# Reading a nanobody interface one swap at a time

The target is an ArsR family transcriptional regulator from the Terrabacteria group.

Target sequence: MDTTTFSALAEPNRLQIVELLMGGPLSVGDIAEQLSLKQPQASKHLRVLLEAGLVEVQAEANRRHYGLRMEPLREMDEWLDSYRRIWNERYDNLDRYLAFLQSDPKDNH

Starting nanobody, numbered sequentially along the chain: QLQLVESGGGLVQAGGSMRLSCAASWNIALYTMGWHRQAPGKQRELVAKIYDDDTSYADSVKGRFTISRDNTKNTVYLQMNSLKVEDTAVYYCAASFYLFFSEYWGQGTQVTVSS

This is the structural model for those sequences.
Amino acid sequence: MDTTTFSALAEPNRLQIVELLMGGPLSVGDIAEQLSLKQPQASKHLRVLLEAGLVEVQAEANRRHYGLRMEPLREMDEWLDSYRRIWNERYDNLDRYLAFLQSDPKDNH
Amino acid sequence: QLQLVESGGGLVQAGGSMRLSCAASWNIALYTMGWHRQAPGKQRELVAKIYDDDTSYADSVKGRFTISRDNTKNTVYLQMNSLKVEDTAVYYCAASFYLFFSEYWGQGTQVTVSS
């Protein structure tokens, strides 16, 4: 597990950039426009993501595009697997509890 | 932009079968995918969810419905067997990744089960 991934994602704009890049590679200009960031801000965030190994540069004819690397996210997800399993078990228990509450209420006092 | 598109809904007789599909426009491999339904006048409820190969189902559909996914096609399926009139609802596909605060929803597909 690489804590660099967590550090890079511990900033709201970088999380939003990663979420945008799930839909495919984007230029710095596209990212800045969609997130209402100035281009120097978007470039700075992309540099942090690049150094953390979360994005990679993809060549285009006349513009640089940034693409998401999935492997660091997959590794982080595997590290969090026990937490996700606990969350899923709590969700299943809540569903059974809600079904219990929707049965005939006990009204005898 | 990130989109989910449901298909496969329609009219089916009670006891029949139907398969719903949900096509995602992006790589959904790390996402928890789910099917929810909303009957008229009721709240939307979770029907089935899948993360990787782990699945779970609402008690009302266990044994009758099967959720599956094909990550090479970024598509999630809901196989619905032994359909009942109570299964009549609009069915929605949903996607979430626990690190993001946003959820993605399809526009829904109507399933109508007649007796």

Every structure and binding outcome here is computed, and none is measured.

## 1. Y104H

Introducing Y104H in the binder's CDR3 loop is predicted to raise binding. Tyrosine hydrogen-bonds to the target's E19, and histidine keeps that bond while also packing against the glutamate. The pose shifts too: binder L2 reaches target E19, and the backbones of binder Q1 and N27 bond to target Q34 and M22, respectively, while some packing on target M22 and D77 is lost. The smaller ring may let the nanobody settle more comfortably. This mutant becomes the working design.

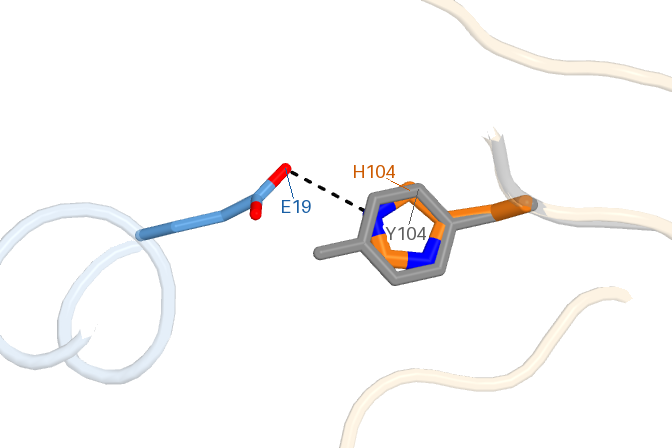
Y104H beside target E19, with the old binder laid onto the new pose, the old side chain gray, the new one orange and the target blue. In every panel, a dashed line is a polar contact in that particular model; the description keeps to bonds found in a majority of the models.

## 2. L30G

The modelled interface after L30G, in CDR1, is far less stable. Leucine rests against M70, L73 and R74 on a target helix, and with glycine the nanobody can no longer be placed reliably. Lost hydrophobic packing is a likely cause, though glycine may also loosen the loop. L30 stays.

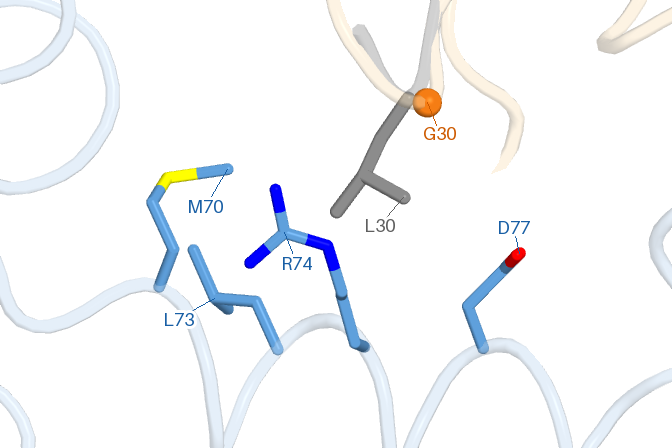
L30G laid onto the earlier pose, with target M70, L73, R74 and D77.

## 3. S96V

When S96V goes into CDR3 of the working design, predicted binding weakens. Serine hydrogen-bonds to the target's W87 and lies against its Y91. Valine keeps the Y91 contact but has no hydroxyl for the bond, and contacts elsewhere with target N88, D92 and D95 drop away. A small polar group seems to suit this spot, and serine remains.

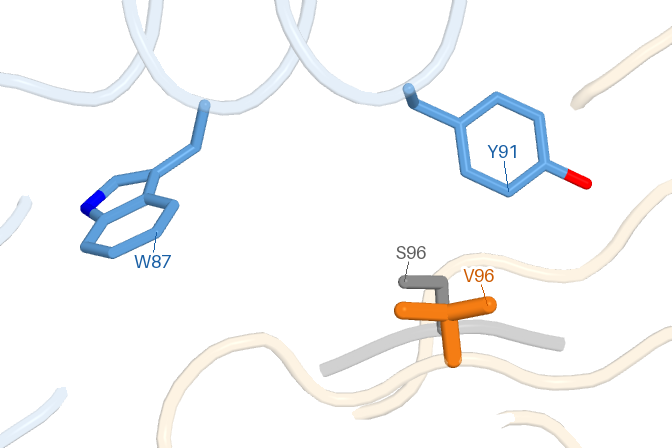
S96V with target W87 and Y91.

## 4. T32F

As a result of T32F, in CDR1, predicted affinity decreases. Threonine hydrogen-bonds to target N88 and touches target Y91. Phenylalanine spreads across the target's R84, W87, N88 and Y91, but its ring cannot make that bond. The broader contact apparently fails to repay the loss of a well-placed polar interaction, so the swap is dropped.

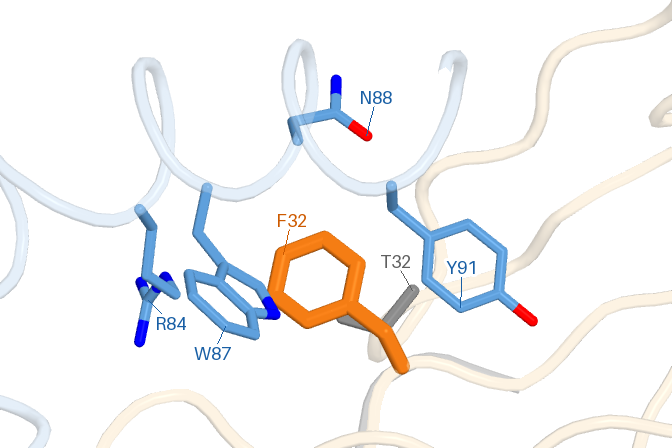
T32F with target R84, W87, N88 and Y91.

## 5. S96F

The S96F mutant is expected to lose a great deal of affinity. Where serine engages target W87 and Y91, phenylalanine finds no lasting partner. The pose moves, breaking hydrogen bonds from binder T32 to target N88 and from the binder's E45 backbone to target D95. Together with valine, this suggests a position that needs its hydroxyl and has little spare room. S96 is kept.

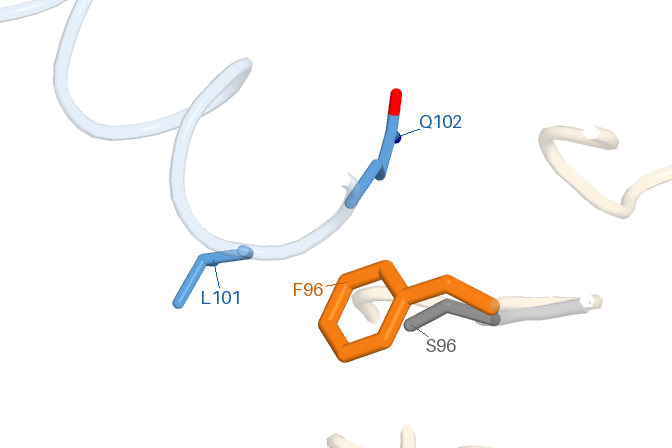
S96F with target L101 and Q102, the old binder laid onto the new pose.

## 6. Y31F

Introducing Y31F in CDR1 is predicted to lower binding. The swap removes only the hydroxyl, and with it a hydrogen bond to target E19. The remaining ring leans on target M22, but the backbone bonds from binder Q1 and N27 disappear. New packing around the target's M22 and D77 seems a poor trade for those polar links, and tyrosine stays.

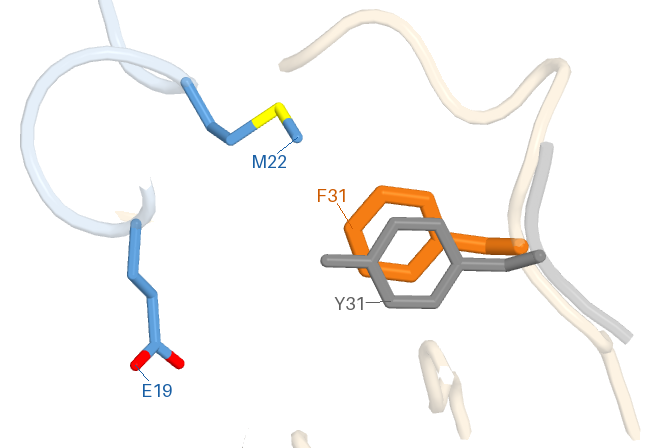
Y31F with target E19 and M22.

## 7. Y98I

After Y98I, in CDR3, the computed interface is less stable. Tyrosine hydrogen-bonds to target D77 and packs along that helix from D77 through L80 and R84 to W87. Isoleucine only grazes L80 and R84, and binder T32 and K49 lose their bonds to target N88. Hydrophobicity alone probably cannot replace a long ring with a polar tip. The working design keeps Y98.

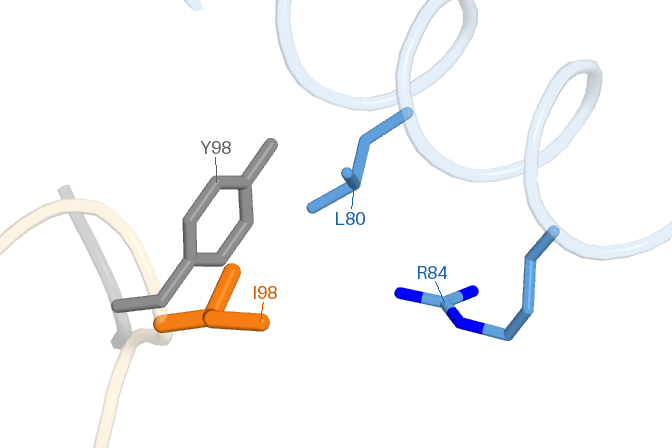
Y98I with target L80 and R84, the old binder laid onto the new pose.

## 8. F100L

When F100L is introduced into CDR3, predicted binding improves. Phenylalanine covers the target's L15, V18, E19 and M22, while leucine touches just V18 and E19. Binder Y31 and F97 now reach M22, although some contacts with target Y91 and D95 fade. One reading is that a smaller hydrophobic side chain lets its neighbours close in. L100 joins H104 in the working design.

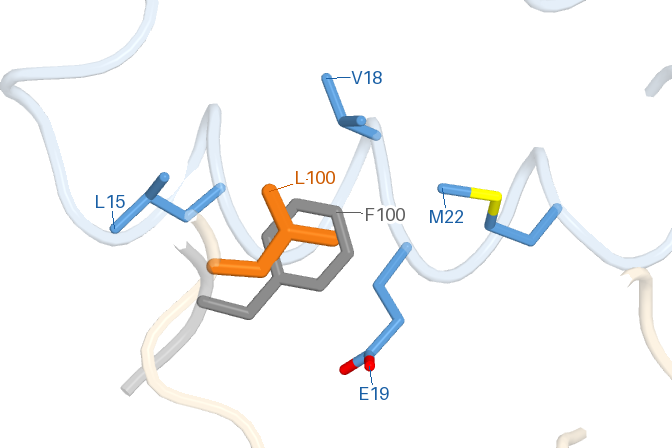
F100L with target L15, V18, E19 and M22.

## 9. S96V

As a result of S96V, now tried alongside L100, computed affinity decreases. Valine again touches target Y91 and gives up the bond to target W87. This time binder Y98 also loses its hold on the target's D77 and L80. Seeing the penalty in both backgrounds strengthens the case for serine's hydroxyl, which is retained.

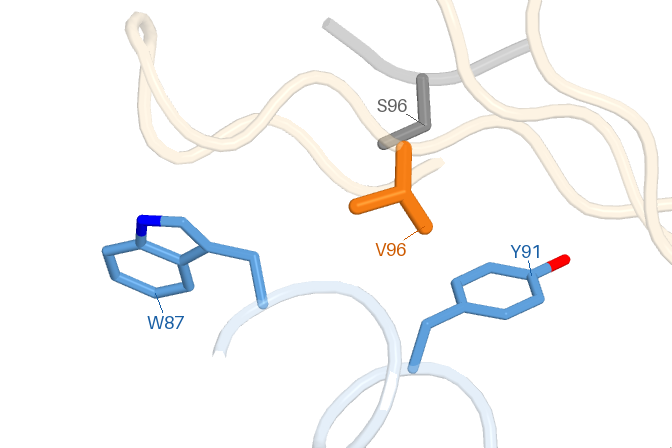
S96V with target W87 and Y91.

## 10. S102Y

The S102Y mutant, altered in CDR3, is predicted to lose much of its affinity. Serine hydrogen-bonds to target E19, whereas the tyrosine version has no dependable binding pose. Tyrosine also carries a hydroxyl, but at the far end of a rigid ring, where it may be unable to meet the glutamate without crowding. The swap is set aside.

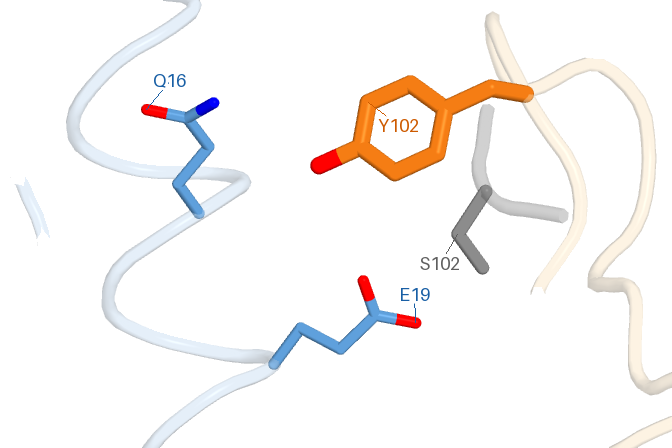
S102Y laid onto the earlier pose, with target Q16 and E19.

## 11. N27S

Introducing N27S in CDR1 is expected to lower binding. Both residues make the same backbone-to-backbone hydrogen bond with target M22, so the local contacts do not explain the result. The pose does shift, and binder Y98 loses its bond to the backbone of target D77, which may point to an indirect cost. N27 remains.

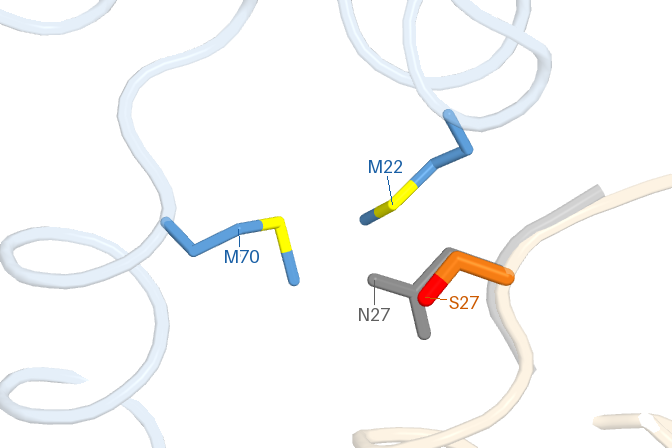
N27S with target M22 and M70.

## 12. W26R

The predicted interface after W26R, in CDR1, is much less stable. Tryptophan lies against target M22, a favourable pairing of an aromatic ring with methionine's sulfur-bearing chain. With arginine, no convincing arrangement of the complex emerges. A flexible, charged side chain is probably a poor cover for this nonpolar spot, so W26 stays.

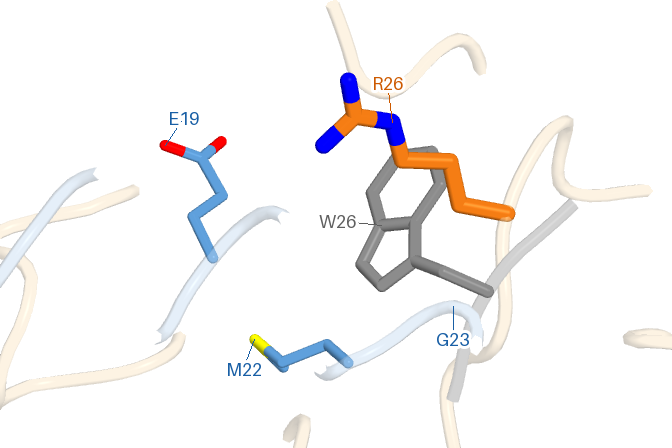
W26R with target E19, M22 and G23.

## 13. S102R

When S102R enters the working design, predicted binding weakens sharply. Arginine might look like a natural partner for target E19, yet replacing serine's short hydrogen bond leaves the nanobody's placement uncertain. Since tyrosine and arginine are chemically different but both large, size is the likelier problem. Serine is kept.

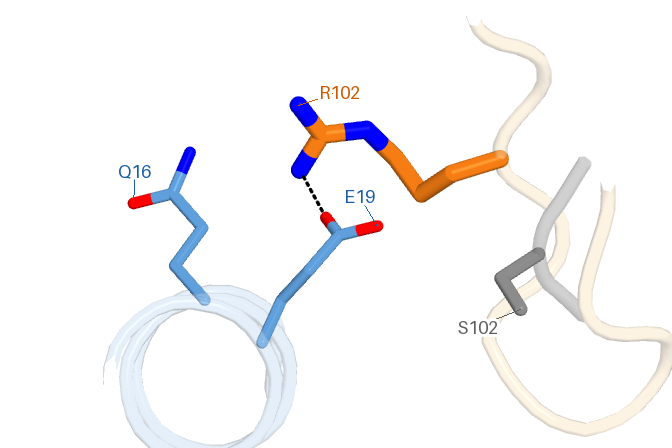
S102R with target Q16 and E19.

## 14. F101S

As a result of F101S, in CDR3, modelled affinity falls steeply. Phenylalanine only brushes the target's L15 and W87, while serine makes no persistent contact and the pose shifts. Such light contacts hardly account for so large a drop. The ring may instead support the shape of the loop, and it stays in the working design.

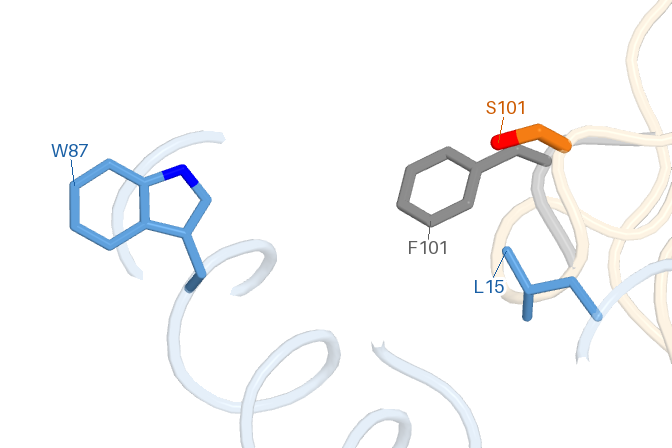
F101S with target L15 and W87.

## 15. L99F

The L99F mutant, also in CDR3, is predicted to suffer a large loss of affinity. Leucine sits against target M76 and D77, and phenylalanine reaches the target's L9, M76 and L80. The pose changes, and neighbouring binder Y98 loses its bonds to both the side chain and backbone of D77. The bigger ring seems to fit only at its neighbour's expense, so L99 is retained.

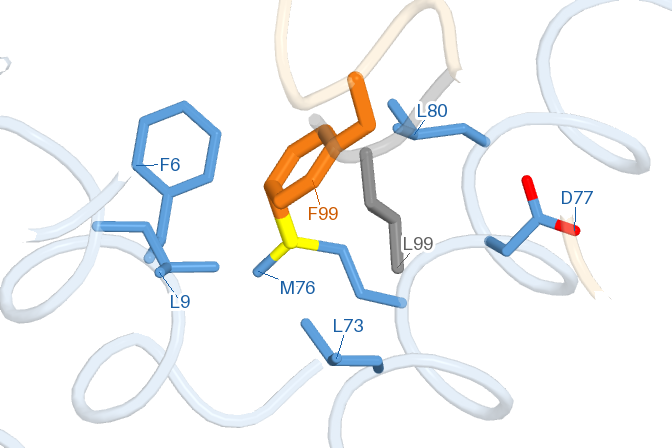
L99F with target F6, L9, L73, M76, D77 and L80.

## 16. A29E

Introducing A29E in CDR1 is expected to raise binding. Alanine has no regular contact with the target. Glutamate is long enough to lie against target R74 and form a salt bridge with its positive charge. The gain plausibly comes from adding this pairing while leaving the other contacts in place. E29 is carried forward with L100 and H104.

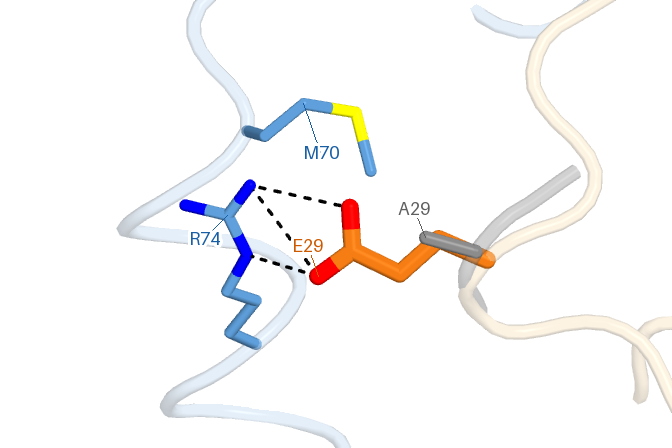
A29E with target M70 and R74.

## 17. Y51A

The modelled interface after Y51A, in CDR2, is about as stable as before. Tyrosine hydrogen-bonds to target D77 and rests on target R84, and alanine does neither. These contacts may be dispensable because binder Y98 engages the same residues. With no clear gain, the working design keeps Y51.

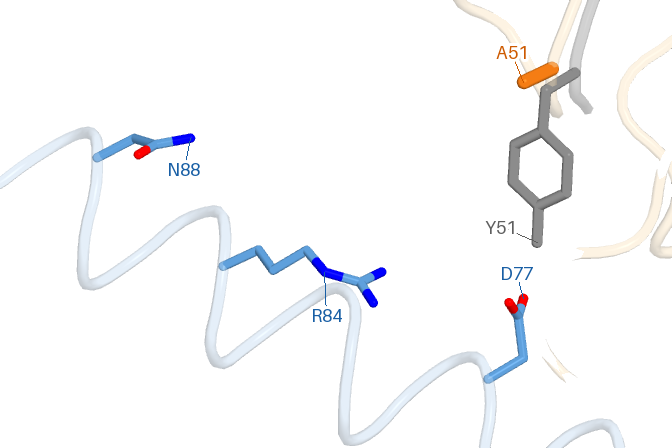
Y51A with target D77, R84 and N88.

## 18. L100F

When L100F puts phenylalanine back into the working design, predicted binding weakens. The ring adds target L15 and M22 to leucine's contacts with V18 and E19. Its neighbours pay, however: binder Y98 loses its bond to the backbone of target D77, binder L99 leaves D77, and binder F101 leaves target L15. Leucine again appears to let the whole loop fit better, and it stays.

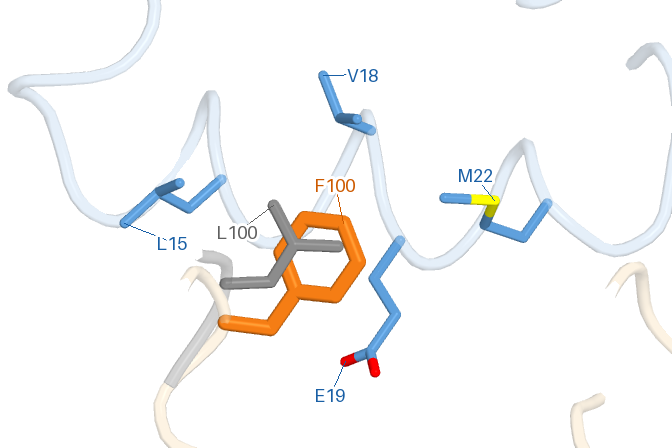
L100F with target L15, V18, E19 and M22.

## 19. N27F

The N27F mutant is predicted to keep roughly the affinity of the working design. The backbone bond to target M22 survives, while side-chain packing moves from there to target M70. Given the result with serine, this position may simply need enough side chain to lean on a nearby methionine. The swap is not carried forward.

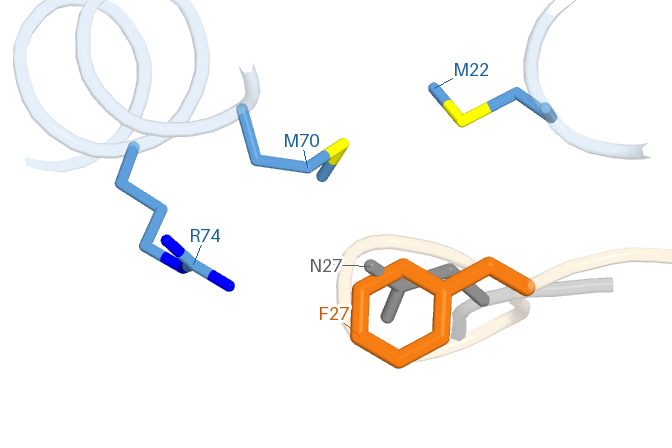
N27F with target M22, M70 and R74.

## The resulting design

The best design overall combines A29E, F100L and Y104H. Its interface is modelled with confidence, and it is predicted to bind far better than the starting nanobody.

Final sequence: QLQLVESGGGLVQAGGSMRLSCAASWNIELYTMGWHRQAPGKQRELVAKIYDDDTSYADSVKGRFTISRDNTKNTVYLQMNSLKVEDTAVYYCAASFYLLFSEHWGQGTQVTVSS

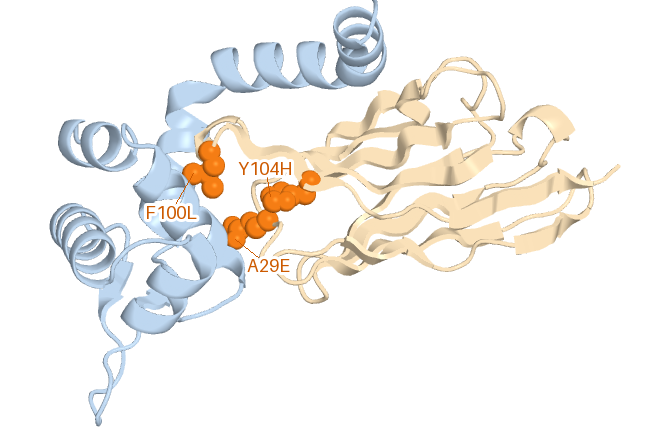
The whole final complex, with the target pale blue, the binder pale orange and the side chains that differ from the start as orange spheres.

## What this target wants from a binder

Around the target's E19 and M22, the predictions favor well-placed hydrogen-bond donors beside nonpolar packing. E19 is served by the binder's Y31 hydroxyl, a small S102 and H104. Aromatic binder W26 covers M22, and leucine suits binder position 100 better than phenylalanine.

Along the target's helical stretch from M70 to Y91, they favor hydrophobic L30 and acidic E29 on the binder near target R74. Binder Y98 supplies both a ring and a hydroxyl at target D77, with leucine beside it at position 99. The binder's small, polar S96 and T32 meet target W87 and N88. Binder F101 is worth keeping despite its light contact, whereas binder Y51 can give way to alanine and binder N27 to phenylalanine, though not to serine. Framework contacts with target Y91, D92 and D95 extend the interface, but no swap tests them directly.

The predictions disfavor bulk at binder positions 32, 96, 99 and 102, removing the hydroxyl at 31, and stripping nonpolar surface from 26, 30 or 101. A larger side chain that touches more of this target tends to fare worse when it costs an existing hydrogen bond, whether its own or a neighbour's.